# A minibinder against a nuclear transport factor 2 family protein

A tyrosine, with its broad ring and hydrogen-bonding tip, sits on a helix just before the tail of our target, a nuclear transport factor 2 family protein from Parahaliea. Facing it is a three-helix minibinder of 83 residues.

Target: MRGKSMATGDANSDEVRERNSGNFRTMLKYLGNRDYDSCAKYLADDIYADWPYRPMPTIPDQVSGRENLIAYFRGESDGSQTEGLDEFTPLSYEIENIHHLVDPDVLIAEYSSHAQHIPSGKPYNNKYVGIMKFKGDKIFYWREYVNPAVIYEIYDMLKIPE

Starting binder: MSLEEELAEKVTRVFRKYSKKLEKAFEKVLKDPNNEELIIAFLKARHIIRILINFYPEYLDEEEVEKVFKLVRKFRKVIRERG

All structures and binding effects here come from computation, with none measured in a laboratory. Each mutant is made from the best design so far and compared with it.

## The target's tail and its proline 119 patch

Q: Binder V14 touches target P161, while binder H47 nestles among target H117, P119, S120, I154 and Y155. What does V14W/H47E do to recognition?

A: Predicted recognition suffers, and we keep the starting design. The mutant has no reliable bound arrangement, so the contacts cannot tell us which swap is responsible.

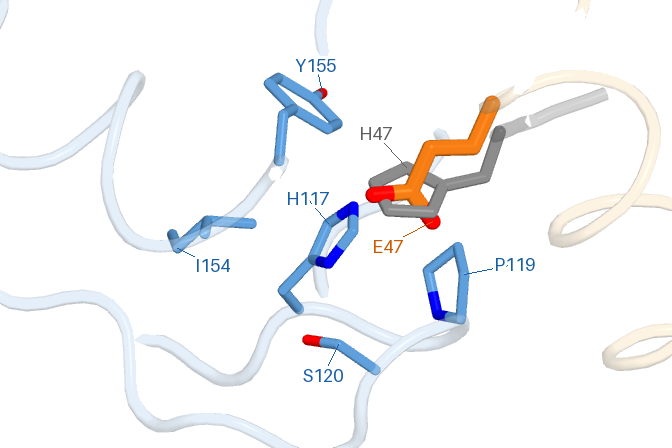
H47E beside target H117, P119, S120, I154 and Y155, with the old side chain gray, the new one orange and target residues blue. These views use one predicted model apiece and draw its polar contacts as dashes; a bond that most other predictions lack is treated as absent in the text.

## The third helix and its neighbours

Q: Binder R73 has no steady partner on the target. Would skipping R73L mean missing a better binder?

A: Yes, it is predicted to bind better, and we carry it forward. L73 rests against target E76, and binder I53 now reaches target Q81. A compact, greasy side chain may settle here more readily than a flexible arginine.

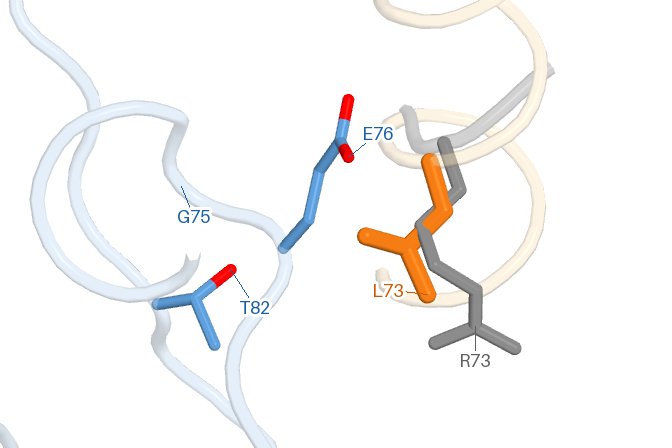
R73L with target G75, E76 and T82.

Q: Binder R76 hydrogen-bonds to target G75's backbone and forms a salt bridge with target D86. Does R76K improve complementarity?

A: No, modelled binding is about the same, so we leave it. Lysine keeps the salt bridge and bonds to target R74's backbone instead; either positive side chain seems to serve.

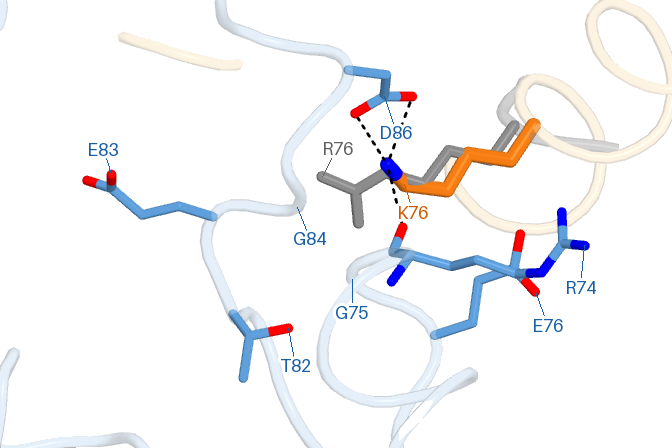
R76K with target R74, G75, E76 and D86.

Q: Binder V14 meets target P161, and binder F69 lies against target G79, S80 and T82. Which way does V14H/F69T push binding?

A: Downward, in the prediction, and we discard it. H14 spans target I160 to E162, but binder K17 loses its bond to that tail, and T69 retains only target S80. Either loss could matter.

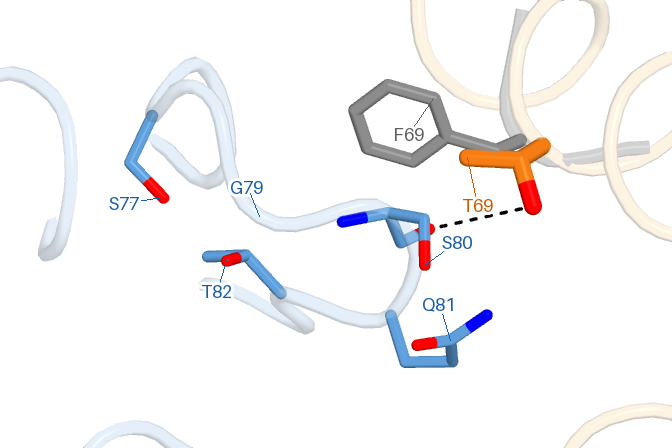
F69T with target G79, S80 and T82.

Q: Binder R50 touches target M56, pairs with target E83 and E87, and bonds to target Y155; binder E62 has no steady contact. How does R50F/E62K affect recognition?

A: Predicted recognition looks essentially the same, and neither swap stays. F50 lies against target T82, E83 and Y155, while K62 remains unengaged. Binder R46 picks up a salt bridge to target E87, perhaps compensating.

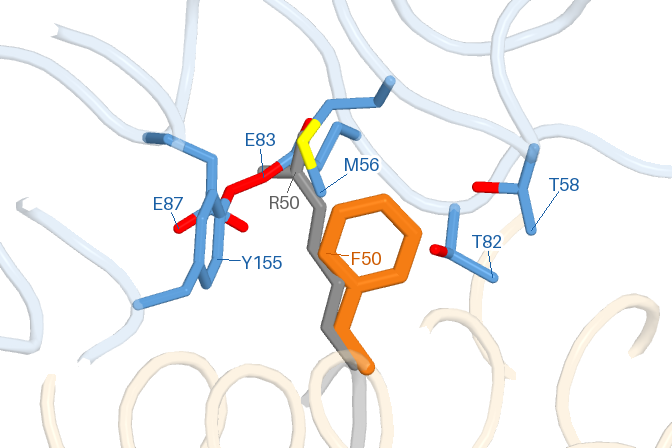
R50F with target T82, E83, E87 and Y155.

Q: Binder L43 touches target P119, and binder R76 holds target G75 and D86. Would we miss anything by dropping L43M/R76K?

A: Yes, computed binding improves, and both swaps stay. M43 extends across target E87, I118 and P119, and K76 keeps its salt bridge while bonding to the backbone of target R74 and E83. Since R76K alone changed little, methionine's longer reach probably makes the difference, alone or together with the lysine.

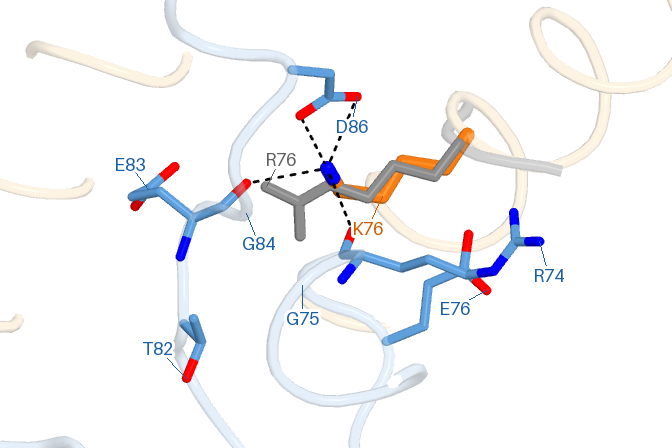
R76K with target R74, E76, E83 and D86.

Q: Binder L7 rests on target I160, and binder F69 now only grazes target G79 and S80. Does L7R/F69Y make a better fit?

A: No, expected binding hardly changes, so we pass. R7 still touches target I160, and Y69 sits closer against the same two loop residues. Similar partners may explain the similar result.

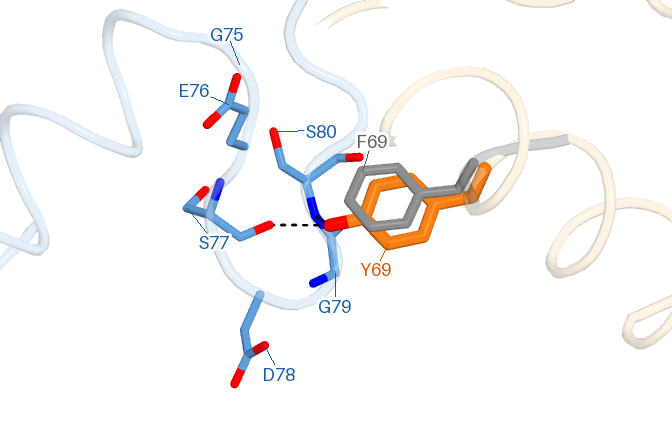
F69Y with target G79 and S80.

## The second helix and the start of the tail

Q: Binder I51 contacts target Y155 and P161, and binder I53 contacts target Q81. Where does I51K/I53R send binding?

A: Upward, by prediction, and we adopt both. K51 hydrogen-bonds to the backbone of target Y155, D156 and K159, while R53 bonds to target Q81. Carbonyls left exposed where a helix ends make good partners for lysine, a plausible benefit, though we cannot separate the swaps.

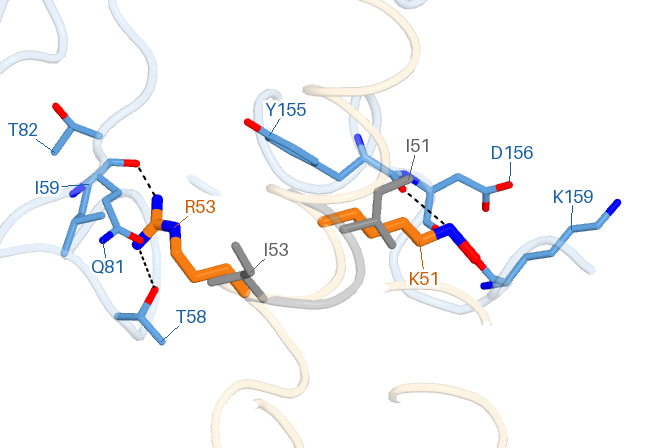
I51K/I53R with target Q81, Y155, D156 and K159.

Q: Binder F55 touches target M56, P57, Y152, Y155 and M157, and binder K76 pairs with target D86. What happens to recognition with F55M/K76F?

A: It suffers badly in the prediction, and the mutant goes. M55 keeps only target M157, and F76 touches target D86 but cannot form a salt bridge. Losing both a broad nonpolar contact and a charge pair probably explains the large drop.

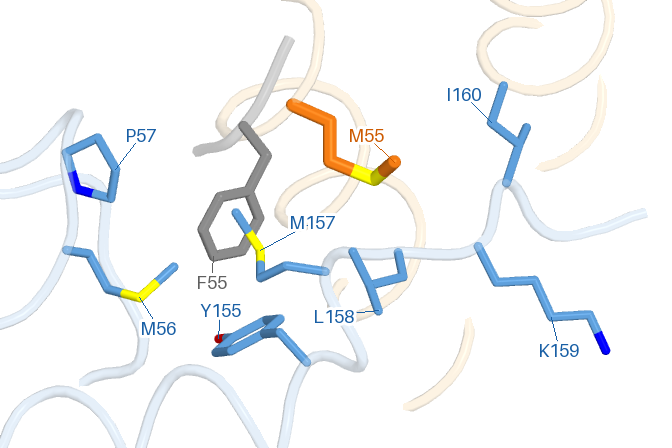
F55M with target M56, P57, Y155 and M157.

Q: Binder K10 bonds to target I160's backbone and pairs with target E162, while binder F69 currently touches target E76. Would omitting K10R/F69M cost us a better binder?

A: No, it is predicted to bind about the same, and we omit it. R10 reproduces the lysine's contacts, and M69 shifts to target T82, apparently an even trade.

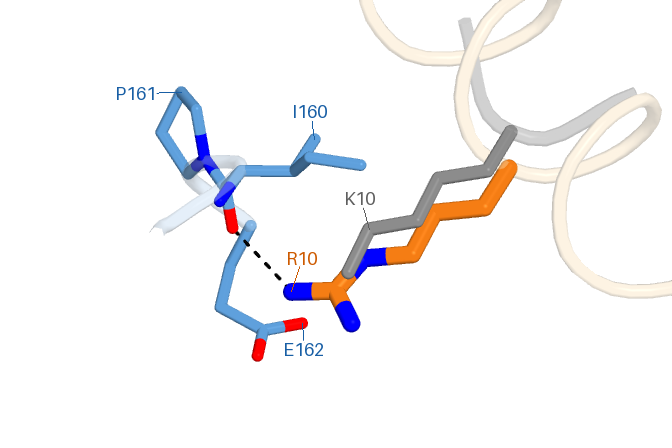
K10R with target I160, P161 and E162.

Q: Binder I48 meets target P161, and binder F55 covers the patch around target Y155 and M157. Does I48T/F55E improve complementarity?

A: No, modelled binding worsens, and we reject it. T48 still meets the proline, but E55 touches only target M157 and L158, and binder K10 and K17 lose their links to target E162. As with methionine, the ring's wide coverage may be missed, though neither replacement is tested alone.

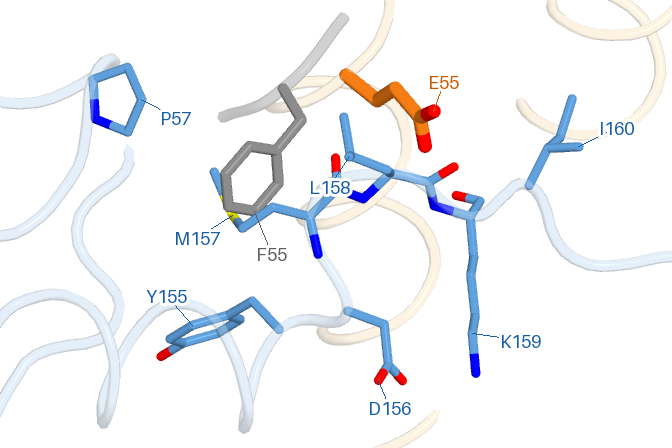
F55E with target P57, Y155, M157 and L158.

## The central loop and the flanks of the site

Q: Binder R50 bonds to target T82's backbone, touches target E83 and pairs with target E87; binder V68 has no steady contact. In which direction does R50A/V68A move binding?

A: Upward, as computed, and both swaps carry forward. A50 only brushes the target, and A68 stays unengaged, but binder R46 gains hydrogen bonds to target T82 and Y155. Removing bulk may let that neighbour settle in, although V68A could contribute indirectly.

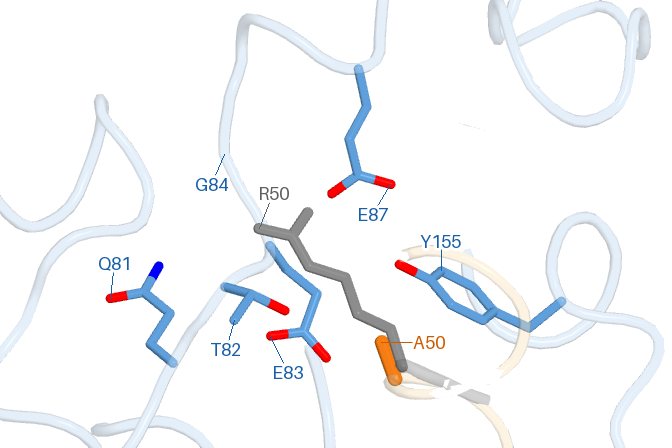
R50A with target T82, E83, E87 and Y155.

Q: Binder K17 bonds to target E162's backbone, and binder L52 just skims target I160. How does K17Q/L52W change recognition?

A: Predicted recognition falls sharply, so we discard it. Neither new residue finds a steady partner, and binder K10 also lets go of target I160 and E162. The tail seems to lose its mooring, perhaps through the missing lysine, tryptophan's bulk, or both.

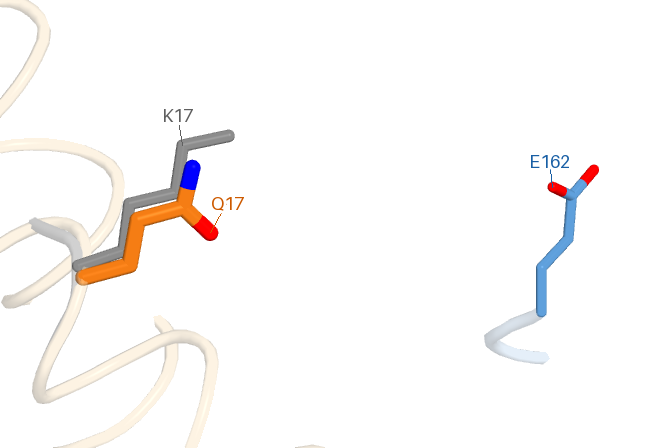
K17Q with target E162.

Q: Binder R46 bonds to target T82 and Y155 and pairs with target E87; binder F69 touches target S80, Q81 and T82. Would dropping R46N/F69V forfeit a better binder?

A: Yes, it is expected to bind better, and we keep it. N46 makes only glancing contact, V69 meets target S80 and T82, and binder R53 gains a bond to target T82. Smaller side chains may accommodate this loop, but the contacts do not clearly explain the gain.

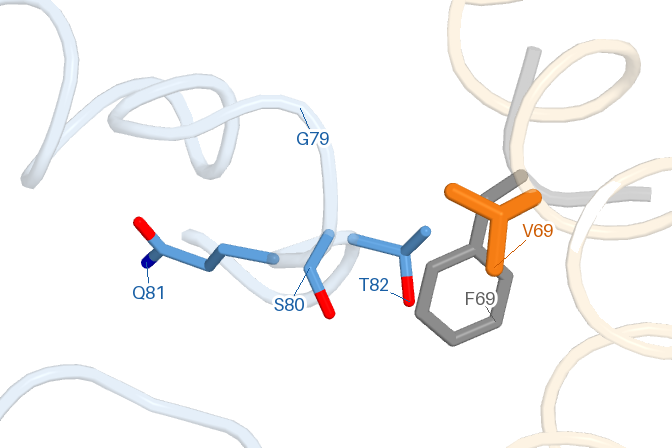
F69V with target S80, Q81 and T82.

Q: Binder H47 sits among target H117, P119, S120, I154 and Y155, bonding to the backbone of I154. Does H47V give a better fit?

A: No, predicted binding is about level, and histidine stays. V47 touches target P119, Y155 and L158, so nonpolar contact may make up for the lost hydrogen bond.

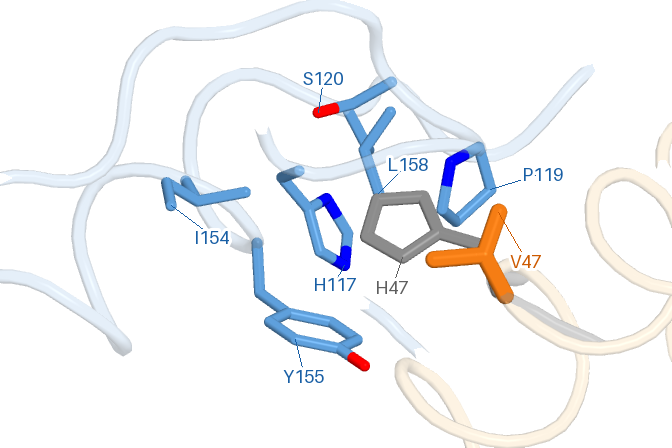
H47V with target P119, I154, Y155 and L158.

## The whole interface

The best design overall carries L43M/R46N/R50A/I51K/I53R/V68A/F69V/R73L/R76K. It is predicted to bind far better than the start, with a confidently modelled interface.

Final binder: MSLEEELAEKVTRVFRKYSKKLEKAFEKVLKDPNNEELIIAFMKANHIIAKLRNFYPEYLDEEEVEKAVKLVLKFKKVIRERG

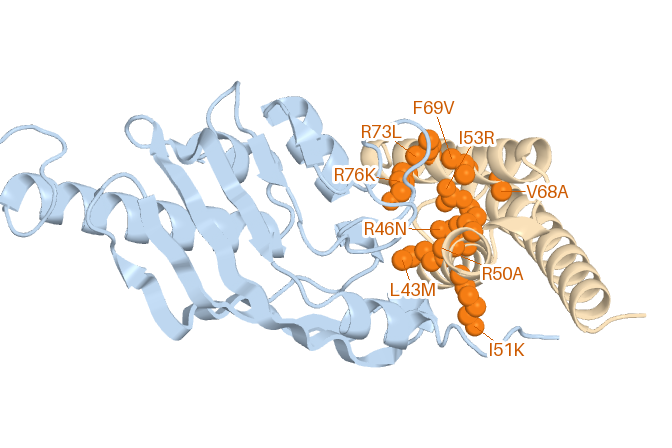
The final complex, with the target pale blue, the binder pale orange and side chains that differ from the start as orange spheres.

What does this target want? Most swaps come in pairs, so single positions remain inferences. Around target Y155 and M157, the predictions favor an aromatic ring at binder 55 and a lysine at 51 to meet exposed backbone. Beside target P119, they favor methionine at binder 43 and histidine or valine at 47. The target's tail suits nonpolar binder residues at 14 and 48, flanked by a positive side chain at 10 and lysine at 17.

Along target E76 to E87, the predictions favor leucine at binder 73, arginine at 53, a positive charge at 76 facing target D86, and modest side chains at 46, 50 and 69. Nearby acids evidently need not all have a salt bridge.

The predictions disfavor mutants that remove the ring at binder 55 or the charge at 76, loosen the hold on the tail, bring glutamate to 47, or put larger rings at 14 or 52.